The difficulty of this site is that it asks for several kinds of chemistry at once. A greasy, partly aromatic patch lies beside loops with exposed backbone, and charged side chains of both signs ring the edges. A binder has to cover the first, satisfy the second and match the third, all from one small surface.

The target is General stress protein 14 from the Terrabacteria group, and the sequence used may be a single domain of it. The binder is a minibinder of 63 residues that presents two helices. Everything below is computed: a structure prediction model supplied the poses, and its interface score, not a laboratory assay, decided how each candidate compared.

Target sequence: MKTTVLVFHPSIATSRVNARLTHAAEAIDGVEVRYLYGLYPDFRIDVEAEQRVLEAADRIVWQFPLYWYSSPALLKQWEDDVLTYGWAYGSTGTALHGKELAVAVSPGAAAERYTPTGLYQVTVDQLLLPFATTSKLIGTRFVEPFVTAGAMQISDADLERQAEAYRSWLSAPAC

Starting binder sequence: MSRYETPEYQAKLMRVQYLAELYAAVYEEARRNPGGPEEEADQKHLRKLAKELLQAIEELEAV

Predicted structure:
């Protein structure tokens, strides 16, 4: 099984969580990591190249920090440009059917804020509904997200536990 | 117009900068933990980034 992790972080070298998770992913055989802000810093996406990458993958992971309760801008641009009518969706758009799609998201705020009684009164799963809905439209199976809350203040010990959990999550067999 | 001012040159330069910063960060982490349990993973990651960075530099120089 081939898993492709698409990292959407504008400055990954400065992110403790995204850098550590990416490092863990790079260590796994059968996992390819791609740095989208490194590939397309000008937002000019090579659609055919991205589509070829997706076609070769069995599992696609969007890894990103939670910005404004959603993704960084390049992920939105990538979706708009890459997931084309007649290829990803529409009556003939079956290129991604049967593949797994997952999100690995790192909210900055502590986990208790993302609860019905917490400060934000929404869960992370609710914030990810647009991604789950996109997955349904393009015919992928949306798997349980990987969430690293409290990313701004996570301890070294908790970050190491999260990195081990990420390796296990990425290594899980297809359902 | 100067080669340094074109959008193509600027995008390729930004790619080099991104990869160079990531390489340096991974290198510093590996240097702090020599012979540790992650040494093989660190070196694998550095080799991949080095290959990508050298390719990005070559592409920049070809503009």
């Amino acid at each position: 099984m081939k898993t492709t992790v698409l990292v959407f972080h504008p400055s990954i070298a400065t992110s403790r969580v995204n850098a550590r998770l990416t490092h863990a992913a790079e260590a796994i055989d059968g996992v390819e990591v791609r740095y989208l802000y490194g590939l397309y810093p000008d937002f000019r996406i090579d659609v055919e190249a991205e589509q070829r990458v997706l076609e070769a993958a069995d599992r696609i992971v969007w890894q990103f920090p939670l910005y404004w309760y959603s993704s960084p801008a390049l992920l939105k641009q990538w979706e708009d440009d890459v997931l084309t009518y007649g290829w990803a969706y529409g009556s003939t758009g079956t290129a991604l059917h049967g593949k797994e799609l997952a999100v690995a998201v790192s909210p900055g705020a502590a986990a208790e804020r993302y609860t019905p009684t917490g400060l934000y009164q929404v869960t992370v799963d609710q914030l990810l509904l647009p991604f789950a809905t996109t997955s349904k439209l393009i015919g992928t199976r949306f798997v349980e997200p990987f969430v690293t809350a409290g990313a701004m203040q996570i301890s070294d010990a908790d970050l190491e536990r999260q990195a081990e959990a990420y390796r296990s999550w990425l290594s899980a067999p297809a359902c | 117009m100067s080669r340094y001012e074109t959008p193509e040159y600027q995008a390729k330069l930004m790619r080099v900068q991104y990869l160079a910063e990531l390489y340096a960060a991974v290198y510093e982490e590996a240097r702090r933990n020599p012979g540790g349990p992650e040494e093989e993973a660190d070196q694998k990651h550095l080799r991949k980034l080095a290959k990508e960075l050298l390719q990005a530099i070559e592409e920049l120089e070809a503009v």

In the starting model, helix 1 of the binder covered the target's P41, G38, Y35, I12 and A13 with M14, R15, Y18, L22 and A25, while A11 sat against D42. Y18 also reached the backbone of the target's H9 through a side-chain hydrogen bond. Helix 2 was more polar. Its E38 paired with the target's R20 and R167, D42 and H45 bonded to H23, K44 paired with D29, K48 paired with E26, and L49 rested on Y35. This was the first reference.

For A25->V with K44->Y, binding to the target was predicted to be far lower, and the reference stayed in place. A25, on helix 1, had rested against the target's A13. K44, on helix 2, had bonded to the backbone of E26 and formed a salt bridge with D29. The new side chains had no reliably modelled position, so their contacts could not be read. One likely factor is that tyrosine has no positive charge to offer D29, but the two changes were not separated.

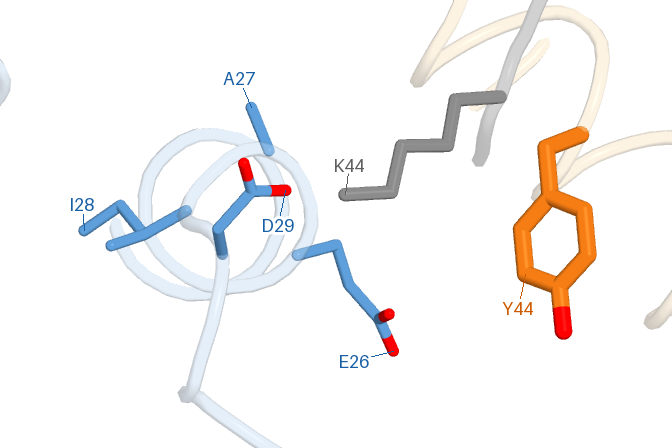
K44->Y beside the target's E26, A27, I28 and D29, with the old side chain in gray, the new one in orange and the target's residues in blue. Here and below, any dashes link polar atoms that lie close in one sampled model; the description keeps to bonds found in a majority of the models.

The variant with R15->F, Y18->F and H45->F was set against the reference, and its predicted binding was found to be far inferior. It was not carried forward. R15 and Y18 had bonded to the backbone of the target's G38 and H9, and H45 to the side chains of H23 and Y35. Phenylalanine cannot make a side-chain hydrogen bond, which probably hurt, though the model was too unsure of the new pose to show what replaced those contacts.

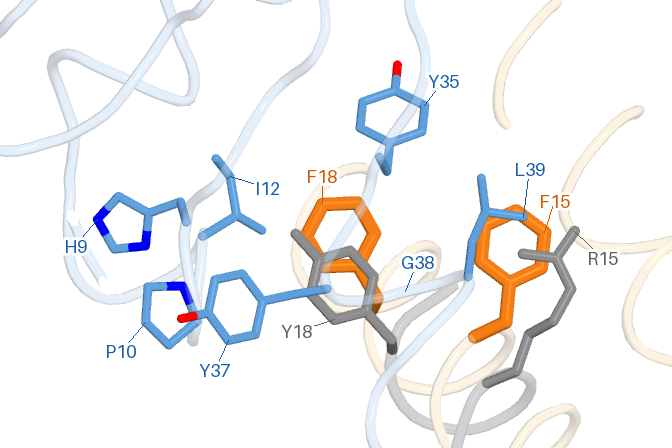
R15->F and Y18->F near the target's H9, P10, I12, Y35, Y37, G38 and L39.

When L22->Y, R31->L and L54->D were applied together, contact with the target was expected to strengthen. The gain was plain, and this candidate became the reference. L22 had covered the target's I12 and Y35 from helix 1; Y22 kept both and added T22. Y18 also came to rest on P10. Positions 31 and 54 had no steady contact before or after, so the larger aromatic surface at 22 is the likeliest contributor, although no candidate tested it alone.

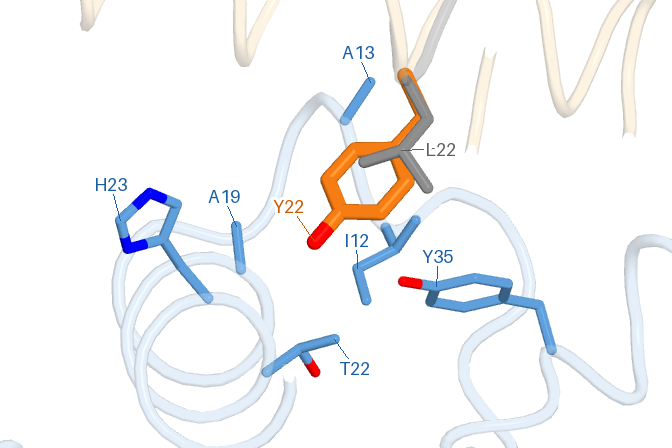
L22->Y among the target's I12, A13, A19, T22, H23 and Y35.

For Y18->R, D42->M and K44->Q, binding was predicted to be far lower, so the reference did not move. Y18 had been lying across the target's P10, I12, Y35, Y37 and G38 while bonding to the backbone of H9. On helix 2, D42 had bonded to H23, and K44 had held E26 and D29. The new pose was not dependable. Exchanging an aromatic ring for a charged chain on a largely greasy patch is a probable cost, but the other two changes may have contributed.

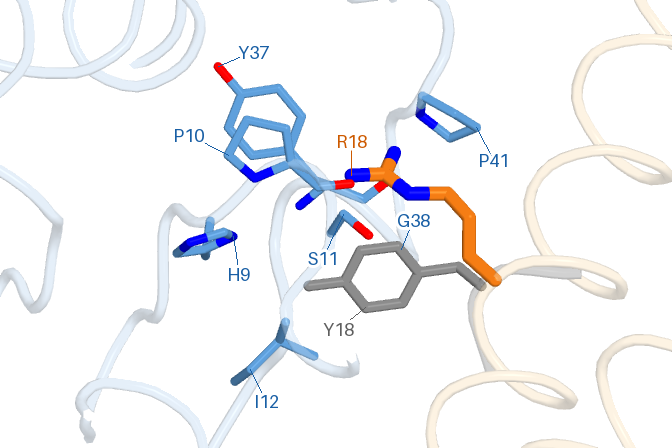
Y18->R, laid onto the earlier design's pose, near the target's H9, P10, S11, I12, Y37, G38 and P41.

The variant carrying R15->Y, K44->R and E52->I was set against the reference, and its computed binding was found to be far inferior. The reference was retained. Y15 still covered the target's G38 and added L39, so that position lost no contact. R44, however, no longer held E26 or D29 steadily, and I52 did not settle on Y35, which E52 had only grazed. Arginine kept the positive charge, so charge alone does not seem to be enough at position 44; its different shape may have mattered.

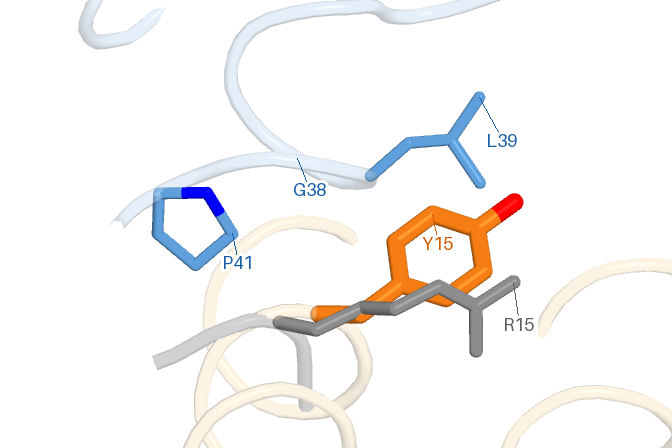
R15->Y near the target's G38, L39 and P41.

When E21->F and D42->V were applied, contact with the target was expected to weaken greatly, and the candidate was dropped. E21, on helix 1, had only skimmed the target's A13, whereas D42, on helix 2, had a hydrogen bond to H23. Valine's side chain cannot form one, which is a plausible part of the loss. The bulky ring at 21 may also have been awkward, and the uncertain model does not say which change mattered more.

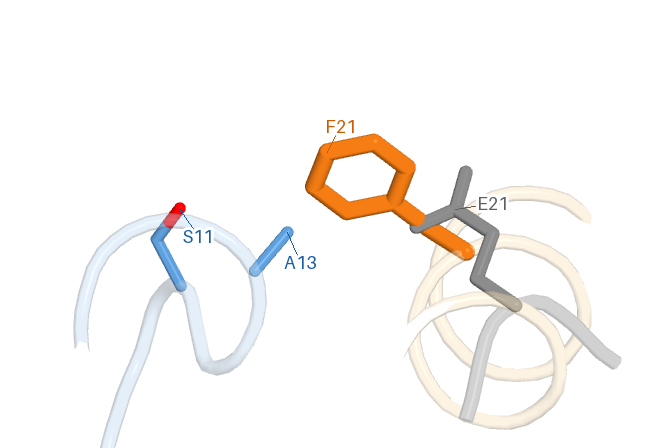
E21->F near the target's S11 and A13.

For Y22->D with K44->E, binding to the target was predicted to be far lower, leaving the reference unchanged. Y22 had covered the target's I12, T22 and Y35, and K44 had paired with the acidic D29. The changes put a small acid against a greasy patch and a second acid opposite D29, so mismatched polarity and charge are the probable reasons. No trustworthy contacts were modelled for either new residue.

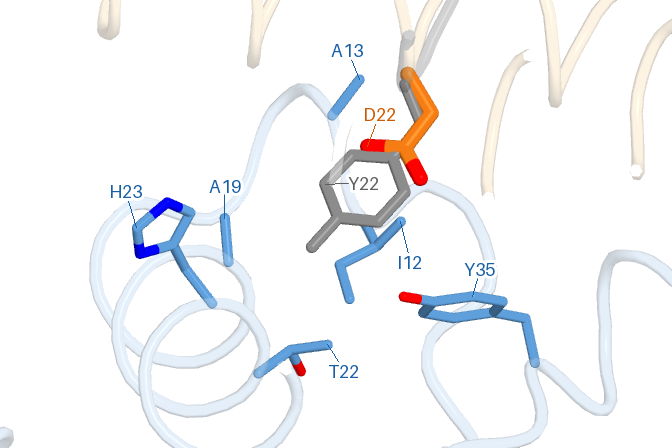
Y22->D, laid onto the earlier design's pose, among the target's I12, A13, A19, T22, H23 and Y35.

The variant with E40->A and E52->L was set against the reference, and its predicted binding was found to be plainly superior. It became the new reference. Position 40 touched nothing steadily before or after. At 52, on helix 2, the glutamate had only brushed the target's Y35, while the leucine lay firmly against it. Greasy contact with that ring probably helped, even though Y18 lost its own contact with Y35 and Y22 its contact with T22. R15 moved from G38 to P41.

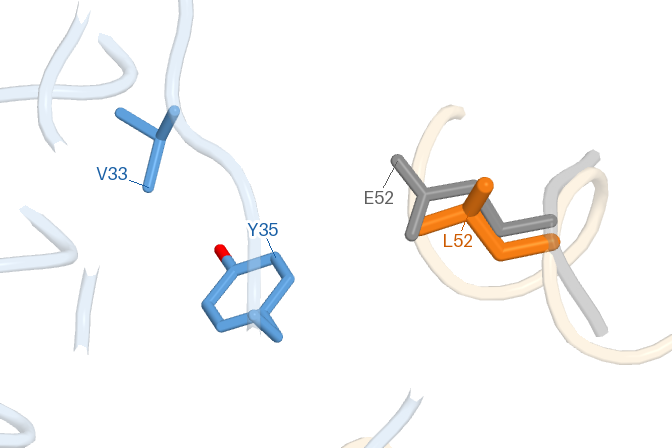
E52->L beside the target's V33 and Y35.

When Y18->H, E21->H and E38->F were applied, contact with the target was expected to weaken greatly, so the reference held. Y18 had still been bonding to the backbone of the target's H9 and covering P10, I12, Y37 and G38. E38, on helix 2, had a salt bridge with R167, which an uncharged phenylalanine cannot replace. That loss is a reasonable inference, but histidine at 18 was also a smaller ring, and no confident placement was available to divide the blame.

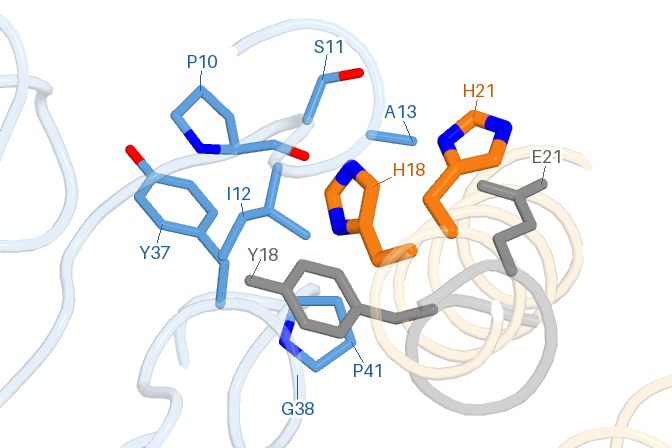
Y18->H and E21->H near the target's P10, S11, I12, A13, Y37, G38 and P41.

For Y18->W, A41->H and K44->L, binding was predicted to be far lower, and the reference remained. Most of the contacts looked healthy. W18 kept the bond to the backbone of the target's H9, added one to P10 and covered I12, Y35, Y37 and G38. H41 gained a bond to the backbone of H23. L44, by contrast, lost both E26 and D29. An uncharged chain cannot pair with D29, and this is the clearest visible loss, though the contacts do not fully explain so large a drop.

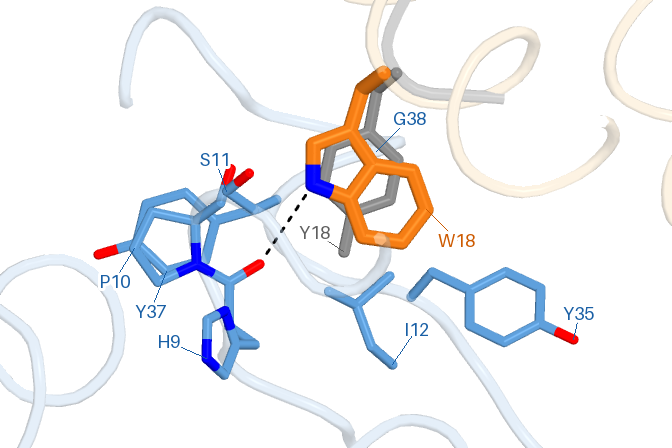
Y18->W near the target's H9, P10, S11, I12, Y35, Y37 and G38.

The variant with A11->K, Y22->G and E38->K was set against the reference, and its computed binding was found to be far inferior. It was set aside. A11 had sat against the target's D42, Y22 against I12 and Y35, and E38 opposite R167. Glycine offers no side chain to cover the greasy patch, and lysine brings positive charge towards an arginine. Either could explain the fall, but the pose was too uncertain to choose between them.

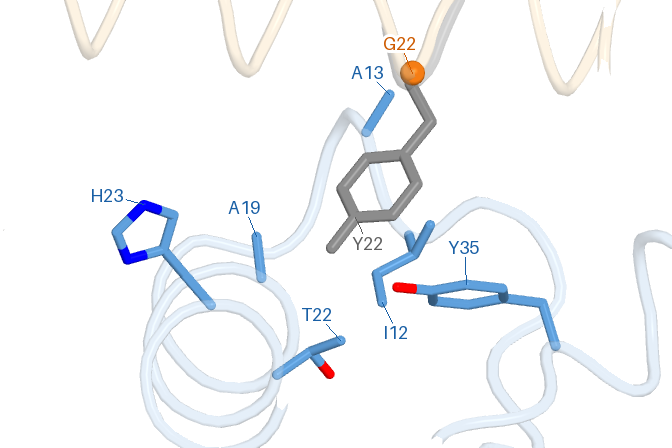
Y22->G, laid onto the earlier design's pose, among the target's I12, A13, A19, T22, H23 and Y35.

When R15->A and E21->I were applied, contact with the target was expected to persist about unchanged. With no gain, the reference was kept. R15 had covered the target's L39 and P41, while A15 made only light contact with G38 and P41. At 21, isoleucine skimmed A13 much as glutamate had. R15 had no charged partner in this pose, which may be why its loss cost little, at least in this pairing.

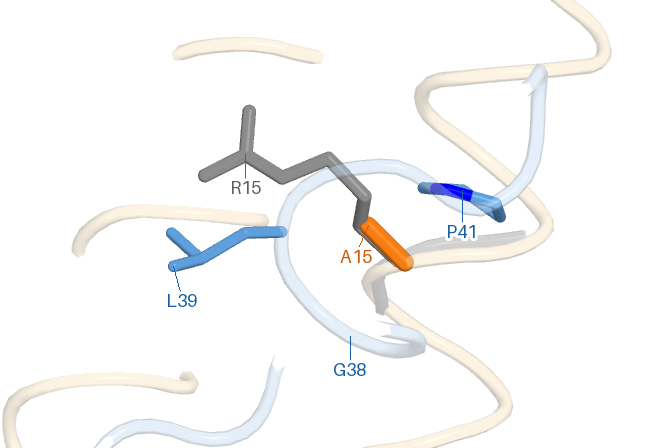
R15->A near the target's G38, L39 and P41.

For Y22->E with E38->A, binding to the target was predicted to be far lower, and the reference stood. Y22 had been resting on the target's I12 and Y35, and E38 had been paired with R167. Glutamate puts a charge where the surface is mostly greasy, and alanine cannot form a salt bridge. Both probably counted against the candidate, but the model offered no firm view of the altered contacts.

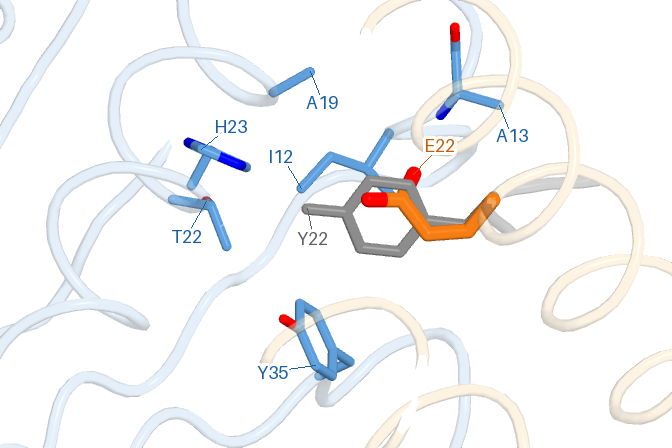
Y22->E, laid onto the earlier design's pose, among the target's I12, A13, A19, T22, H23 and Y35.

The variant with A11->E, D42->I and H45->Y was set against the reference, and its predicted binding was found to be far inferior. The reference carried on. D42 had bonded to the target's H23; H45 had covered H23 and E26 and bonded to Y35. Isoleucine's side chain cannot hydrogen bond to H23, a likely cost. The new glutamate at 11 would also have stood near the target's acidic D42, and the unreliable pose leaves the shares unknown.

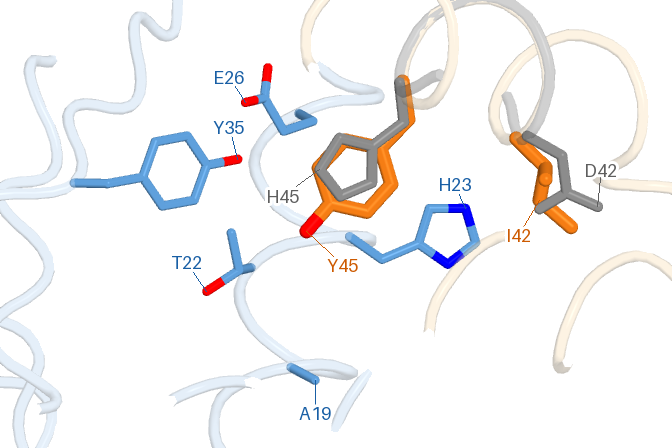
D42->I and H45->Y near the target's A19, T22, H23, E26 and Y35.

When A11->P and A25->L were applied, contact with the target was expected to persist about unchanged, so the reference was not replaced. P11 still sat against the target's D42, and L25 still covered A13. Nearby, R15 shifted from L39 and P41 to G38, Y18 regained Y35, and Y22 bonded to the backbone of A19. Both new side chains were uncharged and kept the original contacts, which fits the steady result.

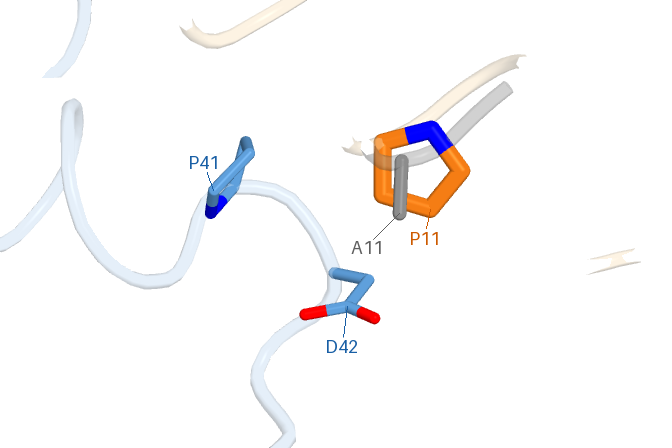
A11->P beside the target's P41 and D42.

For E38->D, K48->Q and L49->H, binding was predicted to be far lower, and the candidate went no further. D38 kept the negative charge but lost steady contact with the target's R167, perhaps because its side chain is shorter. Q48 only grazed E26, where K48 had formed a salt bridge and had also bonded to the backbone of V33. H49 stayed on Y35 and gained a bond to E26. Bonds from D42 to H23 and from K44 to the backbone of E26 also disappeared, so the damage was spread along helix 2.

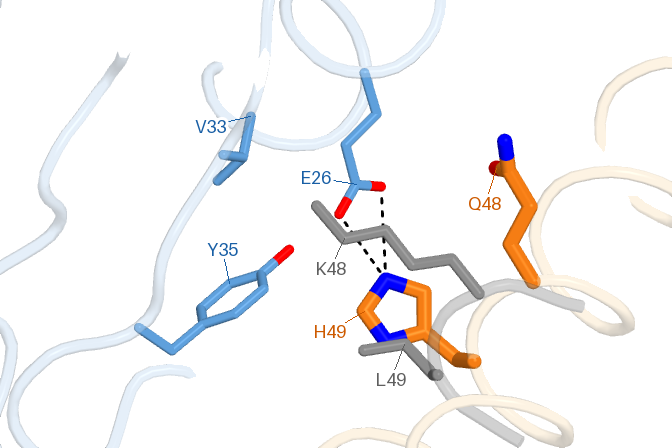
K48->Q and L49->H near the target's E26, V33 and Y35.

The variant with A11->D, A41->I and L49->V was set against the reference, and its computed binding was found to be far inferior. Nothing was carried forward. A11 had rested on the target's D42, A41 had lightly touched H23 and A27, and L49 had covered Y35. An aspartate at 11 faces another acid, so repulsion is one plausible cause. The smaller valine and the bulkier isoleucine remain possible causes too, as the new pose was not dependable.

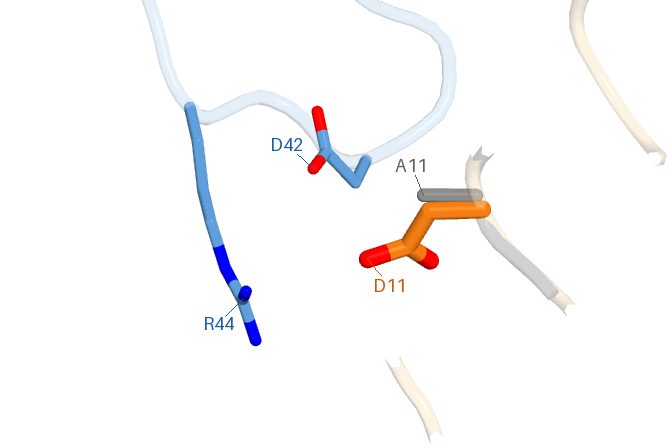
A11->D near the target's D42 and R44.

When R15->K and Y18->I were applied, contact with the target was expected to weaken greatly, and the reference was left alone. Y18 had bonded to the backbone of the target's H9 and covered P10, I12, Y37 and G38. Isoleucine is greasy but has neither a ring nor a hydrogen-bonding group. Since R15 had gone to alanine without a predicted penalty, Y18 looks the likelier source of the loss, although the pair was never split.

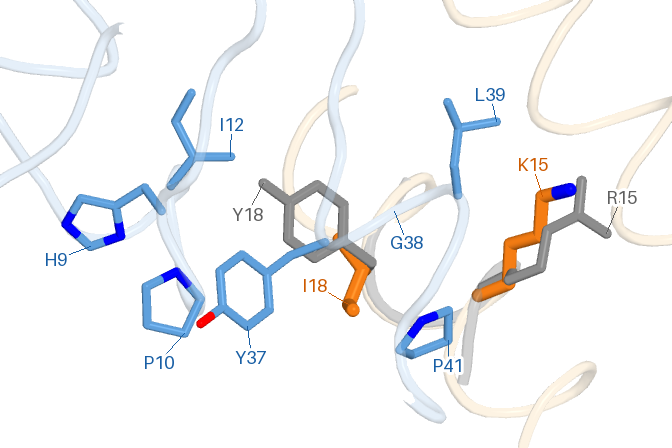
R15->K and Y18->I near the target's H9, P10, I12, Y37, G38, L39 and P41.

For E38->K, D42->N and H45->A, binding to the target was predicted to be far lower, so the reference was again unchanged. K38 lost R167, sat close to the like-charged R20 and paired instead with E160. N42 kept its bond to H23, while A45 barely met H23 and lost E26 and Y35. The reversed charge at 38 and the small side chain at 45 are both credible reasons.

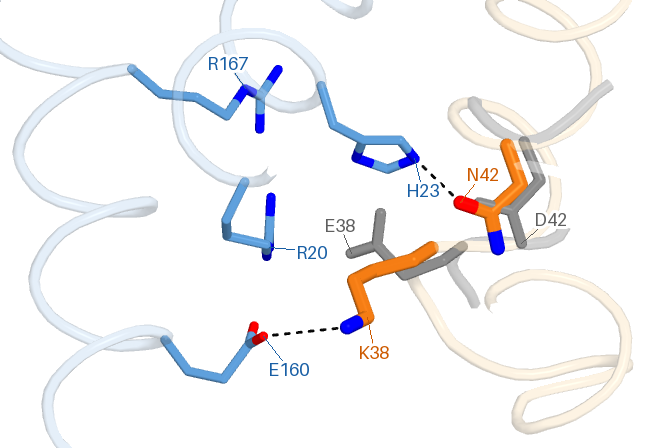
E38->K and D42->N near the target's R20, H23, E160 and R167.

The best design overall was therefore the reference set by E40->A and E52->L, which also carried L22->Y, R31->L and L54->D. Its binding was predicted to be far better than that of the starting design, with a confidently modelled interface.

Final binder sequence: MSRYETPEYQAKLMRVQYLAEYYAAVYEEALRNPGGPEEAADQKHLRKLAKLLDQAIEELEAV

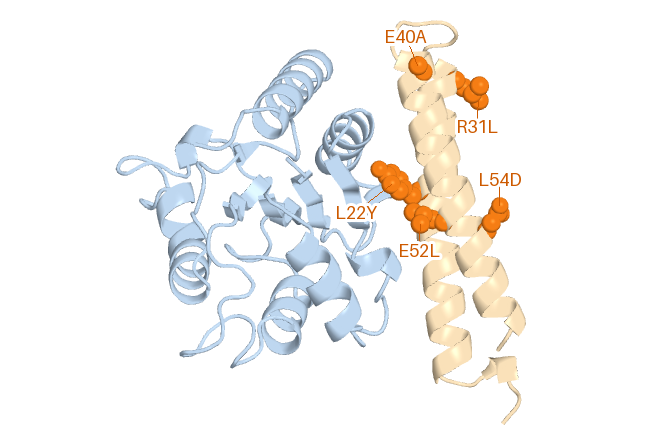
The whole final complex, with the target in pale blue, the binder in pale orange and the side chains that differ from the start shown as orange spheres.

Taken together, the predictions favor a binder with a greasy, aromatic helix 1 and a charged, polar helix 2 that turns greasy towards its end. On helix 1, position 18 wants a tyrosine, which covers the target's I12, Y37 and G38 while bonding to the backbone of H9. Every replacement tried there came with a large predicted loss, even tryptophan, which kept those contacts, but always alongside other changes. Position 22 wants a broad aromatic side chain over I12 and Y35; acids and glycine are best avoided. Positions 11 and 25 want uncharged residues: proline and leucine together were tolerated, whereas charged residues at 11 appeared only in losing combinations. Position 15 looks more forgiving, since alanine held steady beside E21->I.

On helix 2, position 38 wants a glutamate to meet R167, and neither reversed charge nor the shorter aspartate served in the combinations tried. Position 44 wants a lysine for D29 and the backbone of E26; even arginine lost that hold. D42 and H45 are best kept for their contacts around H23, Y35 and E26, and K48 for its pairing with E26. Positions 49 and 52 favor leucine against Y35. Because changes always came in groups, these are preferences with uneven support, and testing the key positions one at a time would sharpen them most.